Q: The target is an HD domain-containing protein with this sequence: MSIKITFADVKKSQEIKTYIKQADASLAVMGYTEHSFAHTTKCAEVAGQLLKDLGYEDRDIELAKIAAYMHDIGNVINRADHAQSGAVMAFRLLEKMGMPAEDIATIITAIGNHDEKTAFPVNAVAAALIIADKTDVRRSRVRRKRTIHTDIHDRVNYAVEKADLKLDTENKTITLCLTIDTKISAVMEYFEIFIERMLLCRKATDYFGFSFKLNINGNAIM

The starting design, a 92-residue minibinder, reads: EDVFEVFQKRLEKLAKDEDSREDIEFLVRILKFARQEFPEEEDDEEFRRSLRRLDKILDKIEDAGASGDDEAFFEAVRELVEVLREIYRARR

In silico complex, binder last:
């Protein structure tokens, strides 16, 4: 009987949890926002739900959840090139669990193509991961409130009270709806640090034949 | 880094690639939205004049995009890159 490795199986792996935890610990020392289980679980939920709503098969949905859960694991090695190193780590870990090569290839392709400087939405799992990862902007990702006065990334994340994705299959739009407290951070600061993420989201939604839209504080852009 | 500098540098890079039209249109819409919905408060008359120049060129780019005139579109984008450069250098 062929064993299908599931998202539930991956979440139970203590080895994978160890690397995710250590990756986040390294980023914390360097001053980056939270990249641990809250982020990776949120990304898995968003990526899986997006493919489900777009009518993808259950196997694709599971692979997207796994890819999203593991996508930042390469930060245990180094922030630089973490998409590539994370893809190789995921290959090793998933092969050890007995995952078929076809499923591994889908997952590591998505992981390897998710970082905004080198990424492209080369398949559905990659596109879903990109959208989920690049839209996870929220207050709870900020580790320490005291840094919002000196760190624009912490200030902008702390200013985001709400970030929701809305899918409209009839009009073929995916809308990122942001509620930003402009007393904490100006809307222009969001774009100052996230311009590449938004361009990548546009390409990822285009993979599905959808237009990427933004709504900020009730105001539609595009 | 200043937001005007970030937009200037990215648009300059995109302007060198004729296949980048949709990315440029996306950034222009973002910048226009930010200008319209969250305008900069400033007493400096020269800075306000520069922002009015910026707003006009953003409209020009959208008009050229709607008409499908690629030469006019990219020429206007190069003008935008220069206006953005002037703005952030003046504020350094």
């Amino acid at each position: 009987m062929s064993i299908k490795i599931t998202f539930a199986d991956v979440k139970k792996s203590q080895e994978i949890k160890t690397y995710i935890k250590q990756a986040d610990a390294s980023l914390a020392v360097m001053g980056y926002t939270e990249h641990s289980f809250a982020h990776t679980t949120k990304c898995a939920e968003v990526a899986g739900q997006l493919l489900k709503d777009l009518g993808y098969e259950d196997r694709d949905i599971e692979l997207a959840k796994i890819a999203a859960y593991m996508h930042d694991i390469g930060n245990v090695i180094n922030r630089a090139d973490h998409a590539q190193s994370g893809a190789v780590m995921a290959f090793r870990l998933l092969e050890k669990m007995g995952m078929p090569a076809e499923d591994i290839a889908t997952i590591i392709t998505a992981i390897g193509n998710h970082d905004e400087k080198t990424a492209f939405p080369v398949n559905a799992v990659a596109a879903a991961l990109i959208i989920a990862d690049k839209t996870d902007v929220r207050r709870s990702r900020v580790r320490r409130k005291r840094t919002i006065h000196t760190d624009i990334h912490d200030r902008v994340n702390y200013a985001v009270e709400k970030a929701d994705l809305k899918l409209d299959t009839e009009n073929k739009t995916i809308t990122l709806c942001l509620t930003i407290d402009t007393k904490i951070s100006a809307v222009m600061e969001y774009f100052e640090i996230f311009i590449e993420r938004m361009l990548l989201c546009r390409k990822a939604t285009d993979y599905f034949g959808f237009s990427f839209k933004l709504n900020i504080n009730g105001n539609a852009i595009m | 880094e200043d937001v005007f500098e970030v937009f200037q540098k990215r648009l300059e890079k995109l302007a060198k690639d004729e296949d980048s039209r949709e990315d440029i249109e996306f950034l222009v819409r973002i910048l226009k939205f930010a200008r319209q919905e969250f305008p900069e408060e400033e007493d400096d008359e020269e800075f306000r004049r520069s922002l009015r120049r910026l707003d006009k060129i953003l409209d020009k780019i959208e008009d050229a995009g709607a008409s499908g005139d690629d030469e006019a579109f990219f020429e206007a984008v190069r003008e935008l890159v220069e206006v953005l450069r002037e703005i952030y250098r003046a504020r350094r």

Where do they meet?

A: Every structure and binding effect here is a computational prediction, not a measurement. The target's site spans residues 186 to 222, so all lower numbers belong to the binder. The binder's first two helices cover a hydrophobic patch including Met188, Phe191, Ile195, Met198, Leu199 and Met222, bordered by charged Glu192, Glu196, Arg202 and Lys203.

Q: What happens to complex formation with phenylalanine in place of Glu22, tyrosine in place of Asp23, valine in place of Phe26 and tryptophan in place of Leu27?

A: It is predicted to be strongly disfavoured. Originally, Glu22 and Asp23 form salt bridges with Arg202, while Phe26 and Leu27 cover Leu199 and its neighbours. The mutant has no reliable pose, so its contacts are unknown. Losing both acids while reshaping the hydrophobic face may be too disruptive.

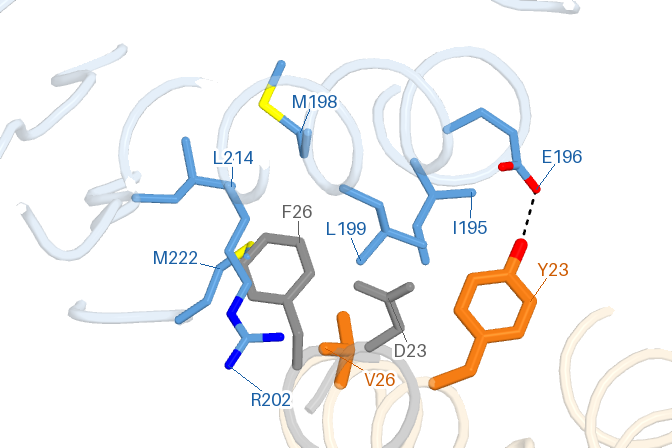
Valine in place of Phe26 and tyrosine in place of Asp23 near Leu199 and Arg202, with old side chains gray, new ones orange and target residues blue. In every panel, a dashed line is a polar contact in that particular model; a bond that most other predictions lack is treated as absent in the text.

Q: How would binding shift with leucine in place of Val6?

A: It would likely weaken. This first-helix position keeps Ile195 and adds Glu192, but the binder's Val3, Phe7 and Phe38 each lose a contact. The longer side chain may nudge the helix out of position.

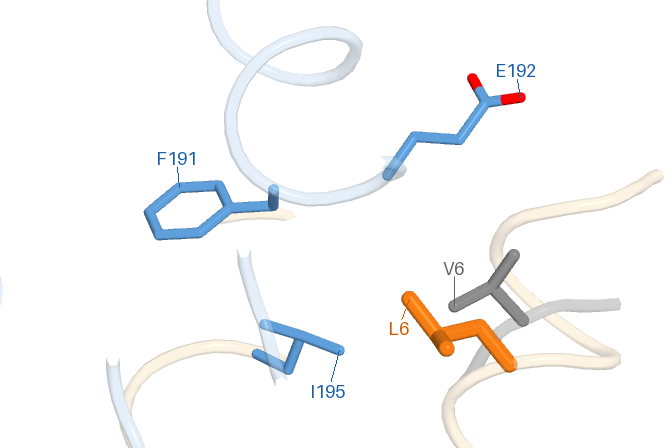
Leucine in place of Val6, with Phe191, Glu192 and Ile195.

Q: How does affinity change with aspartate in place of Glu22, isoleucine in place of Asp23, leucine in place of Phe26 and tyrosine in place of Phe38?

A: It probably falls sharply. The salt bridges from 22 and 23 vanish, Leu26 loses Met198, Leu199 and Phe212, and loop residue 38 moves from Val187 to Met188. Both charge pairing and packing suffer, though no single swap can be blamed.

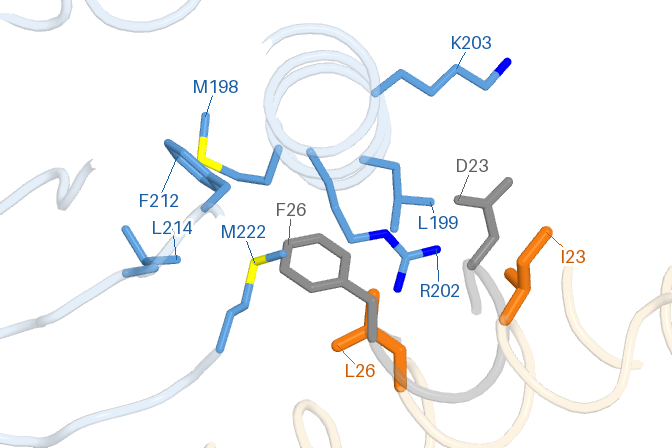
Leucine in place of Phe26 and isoleucine in place of Asp23, with Met198, Leu199, Arg202 and Lys203.

Q: What about serine in place of Glu1, asparagine in place of Asp2, phenylalanine in place of Val3 and methionine in place of Phe26?

A: Complex formation is predicted to be favoured, and this mutant becomes the current lead. Two acids that only grazed Glu192 give way to neutral residues that hydrogen-bond to it, Asn2 through backbone. Phe3 adds Phe191, and Met26 keeps most of the old ring's partners. Relieving charge repulsion may help, but the four swaps share the credit.

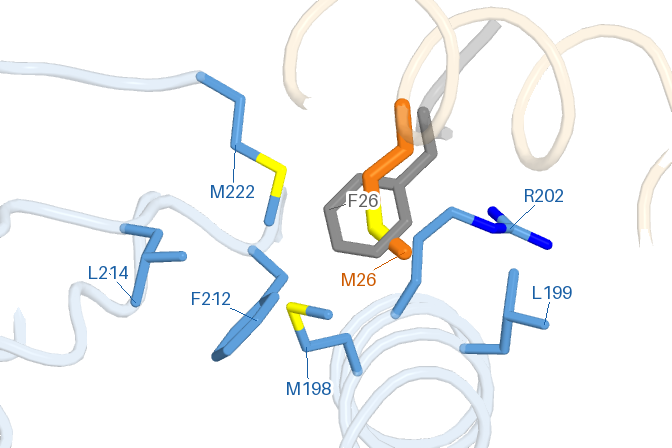
Methionine in place of Phe26, with Met198, Leu199, Arg202 and Met222.

Q: Would binding shift with glutamine in place of Arg10?

A: Probably not, so the current lead stays. On the first helix, the salt bridge to Glu196 becomes a hydrogen bond, and contact with Ile195 survives while that with Leu199 goes. A neutral polar partner seems enough for Glu196.

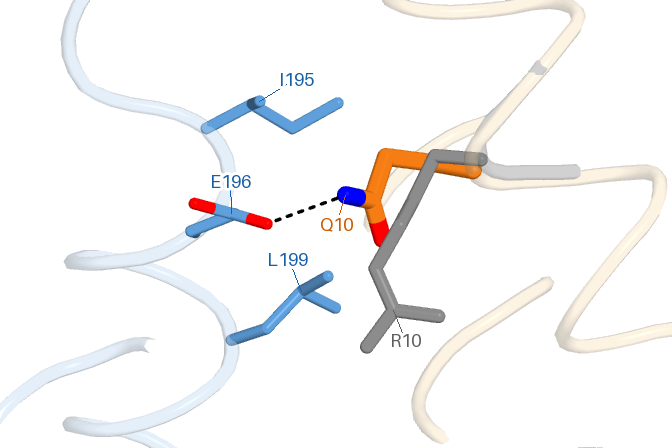
Glutamine in place of Arg10, with Ile195, Glu196 and Leu199.

Q: How does lysine in place of Met26 change affinity?

A: It probably lowers it. From the second helix, methionine touches Met198, Leu199, Arg202 and Met222, whereas lysine keeps only the last two. A positive charge likely suits neither the hydrophobic surface nor the neighbouring Arg202.

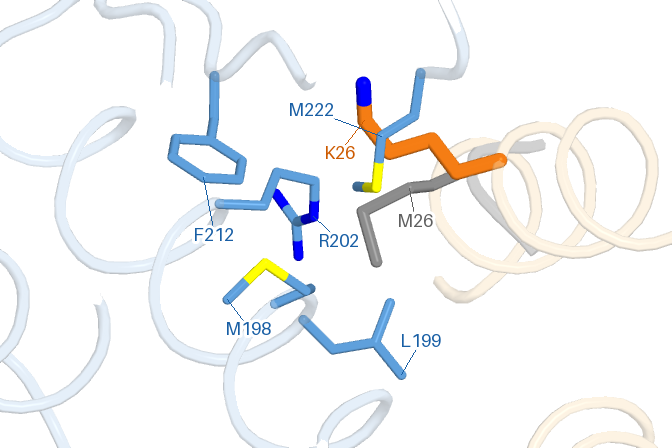
Lysine in place of Met26, with Met198, Leu199, Arg202 and Met222.

Q: What does leucine in place of Glu41 do to complex formation?

A: It is predicted to leave it about the same, and is not kept. Neither side chain at this loop position makes lasting contact with the target.

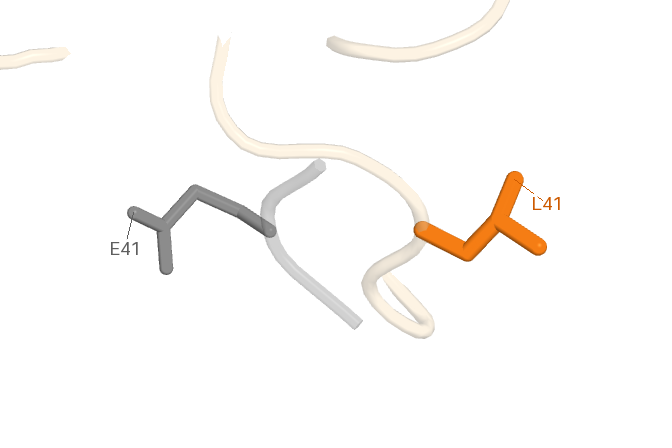
Leucine in place of Glu41, with the old binder laid onto the new pose and no target residue close enough to draw.

Q: How would binding respond to alanine in place of Arg29?

A: It would probably strengthen, making this the current lead. Arginine rests against Met222, while alanine only brushes it and Ile221. Nearby on the second helix, Met26 gains Phe212 and Ile30 trades Met222 for Leu214, though Phe3 and Phe33 lose Phe191. Removing a bulky charged group may let the helix settle differently.

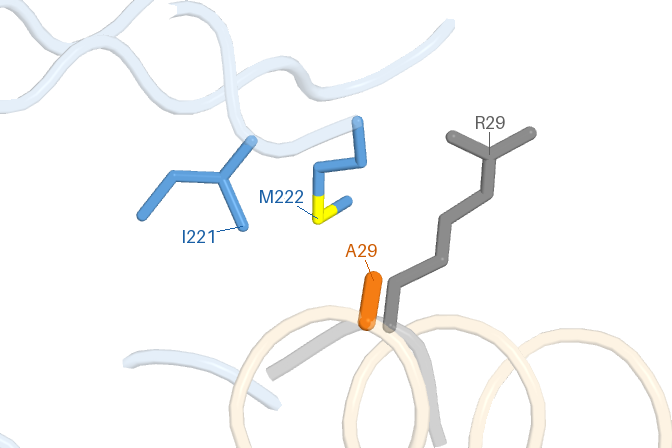
Alanine in place of Arg29, with Ile221 and Met222.

Q: And affinity with threonine in place of Val83?

A: It is probably unchanged, so valine stays. This fourth-helix position has no steady contact with the target either way.

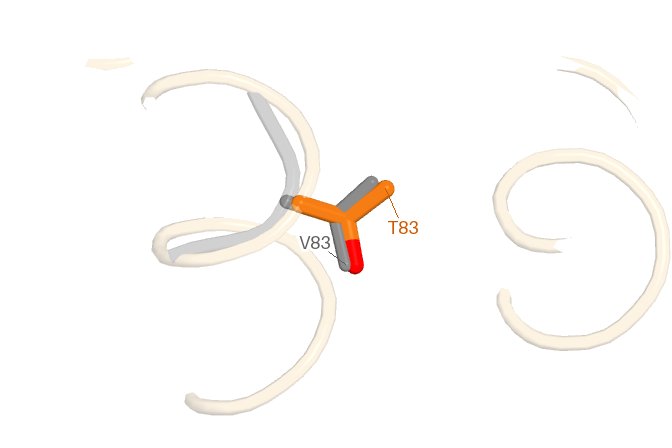
Threonine in place of Val83, with no target residue close enough to draw.

Q: How does complex formation fare with asparagine in place of Asp23?

A: It is predicted to be essentially unaffected, and aspartate stays. The salt bridges to Arg202 and Lys203 give way to a hydrogen bond with Arg202, while contact with Leu199 persists. The charge appears dispensable here, at least with Glu22 present.

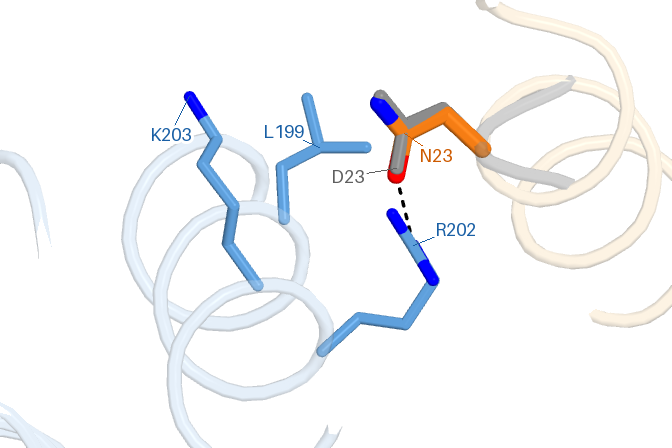
Asparagine in place of Asp23, with Leu199, Arg202 and Lys203.

Q: How would binding shift with valine in place of Ala34?

A: It would probably strengthen, and this becomes the current lead. Late in the second helix, alanine hardly reaches Met188, whereas valine sits against both Val187 and Met188. Its two extra methyl groups plausibly fill a hydrophobic gap.

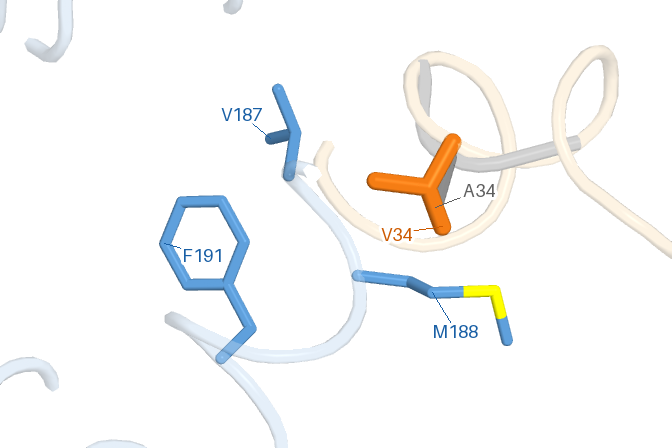
Valine in place of Ala34, with Val187, Met188 and Phe191.

Q: What does lysine in place of Glu22 do to affinity?

A: It probably leaves it unchanged, and glutamate stays. Lysine still touches Arg202 but cannot form the salt bridge. The swap also removes an acid close to the target's Asp206, so the two effects may cancel.

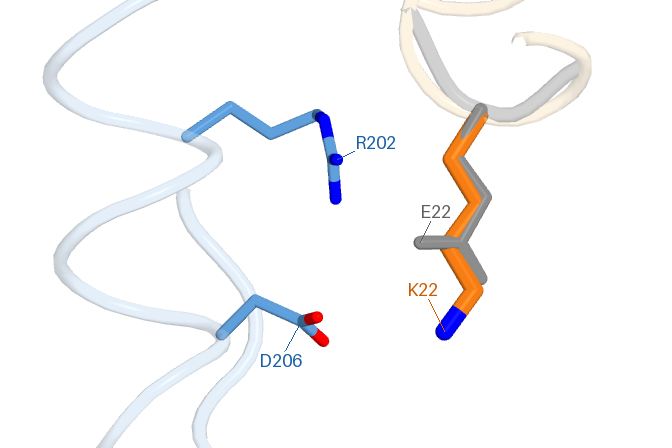
Lysine in place of Glu22, with Arg202 and Asp206.

Q: On the current lead, how does glutamine in place of Arg10 affect complex formation?

A: Again, no real change is predicted, and arginine stays. As before, glutamine keeps Ile195, loses Leu199 and hydrogen-bonds to Glu196.

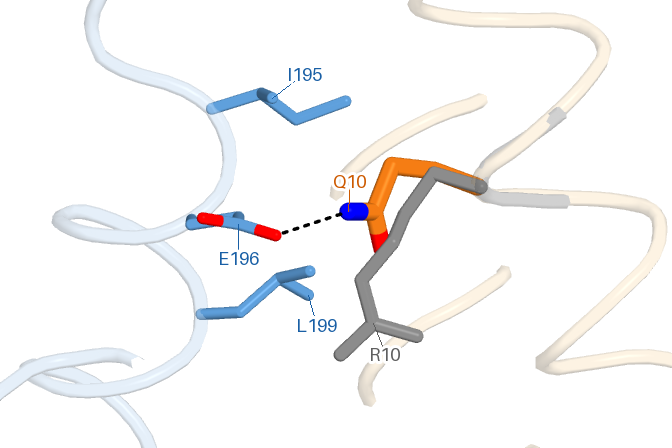
Glutamine in place of Arg10 on the current lead, with Ile195, Glu196 and Leu199.

Q: Would binding shift with glutamate in place of Asn2, valine in place of Phe7, arginine in place of Met26 and leucine in place of Phe33?

A: It would likely weaken greatly. Glu2 brings like charge near Glu192, as Arg26 does near Arg202, and position 26 loses Met198 and Leu199. Val7 loses Phe191 and scarcely reaches Ile195. Leu33 keeps Ile221 but gives up Val187, Ile216 and Asn219. Repulsion and thinner packing may both contribute, in unknown shares.

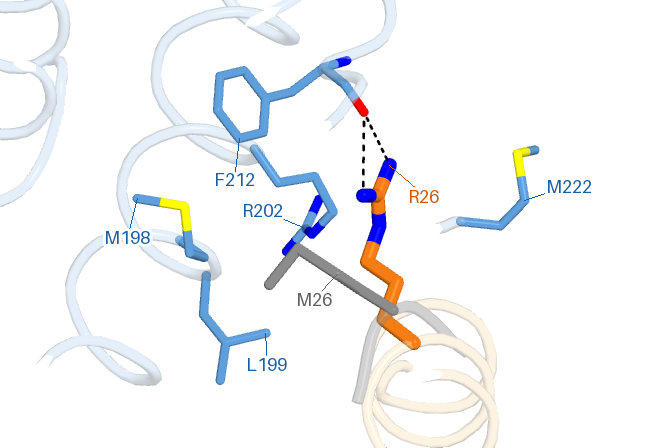
Arginine in place of Met26, with Met198, Leu199, Arg202 and Phe212.

Q: How does arginine in place of Asp63 change affinity?

A: Probably very little, and it is not kept. The charge reverses on the third helix, where neither residue steadily touches the target.

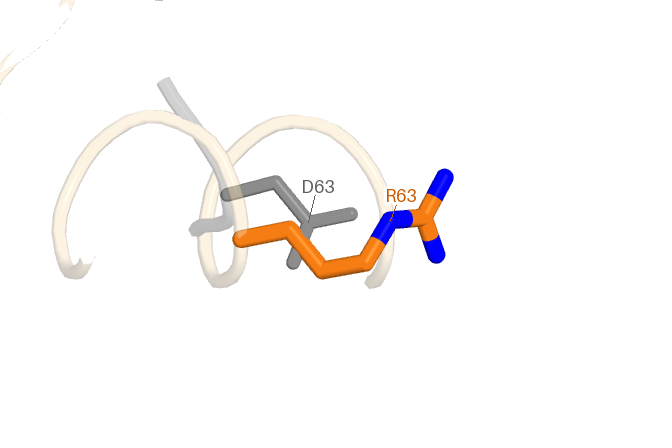
Arginine in place of Asp63, with no target residue close enough to draw.

Q: What happens to complex formation with threonine in place of Leu27?

A: It is predicted to be about the same, so leucine stays. Leucine lies against Ile195 and Leu199, which threonine only skims, and Val6 and Arg10 also lose Ile195. The contacts don't explain why this costs so little.

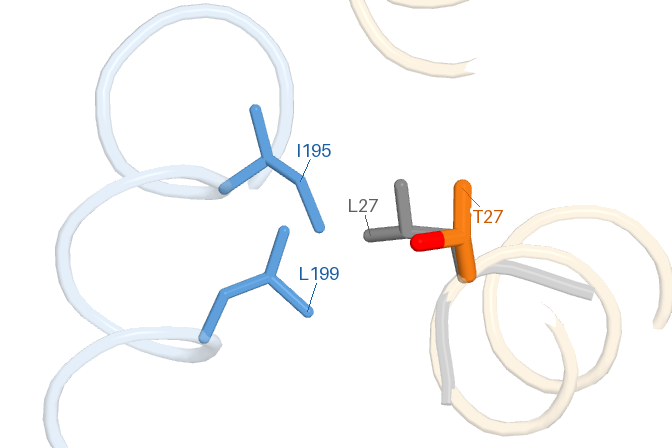
Threonine in place of Leu27, with Ile195 and Leu199.

Q: Which design is best overall?

A: The current lead, with Ser1, Asn2, Phe3, Met26, Ala29 and Val34. Its interface is modelled with confidence, and it is predicted to bind far better than the start: SNFFEVFQKRLEKLAKDEDSREDIEMLVAILKFVRQEFPEEEDDEEFRRSLRRLDKILDKIEDAGASGDDEAFFEAVRELVEVLREIYRARR

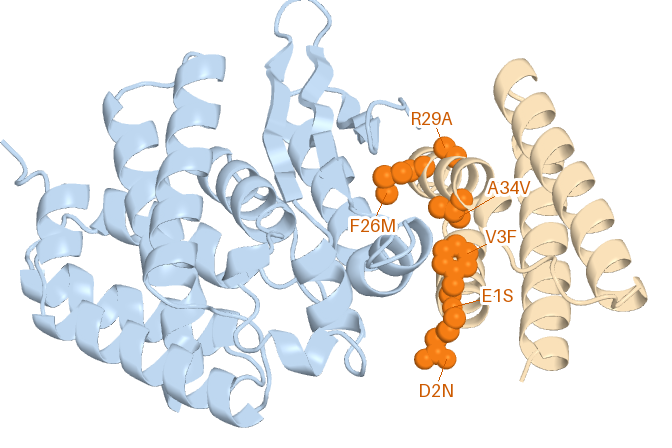
The final complex, with the target pale blue, the binder pale orange and side chains that differ from the start as orange spheres.

Q: What does this target want from a binder?

A: The predictions favour a broad hydrophobic face: methionine at 26 against Met198 and Leu199, valine at 34 against Val187 and Met188, and small side chains at 6 and 29, namely valine and alanine. Phe3, Phe7, Ile30 and Phe33 complete that face, though none is tested alone.

At the rim, they favour neutral hydrogen-bonding residues at 1 and 2 beside Glu192, judging from combined swaps only. Polar partners at 10 and 23 seem sufficient for Glu196 and Arg202, and positions 22 and 27 each tolerate a substitution. Swaps away from the interface gain nothing.

They argue against positive charge at 26, leucine at 6 and, less certainly, an acid at 2, shrinking Phe7 and Phe33, or losing both salt bridges to Arg202 at once.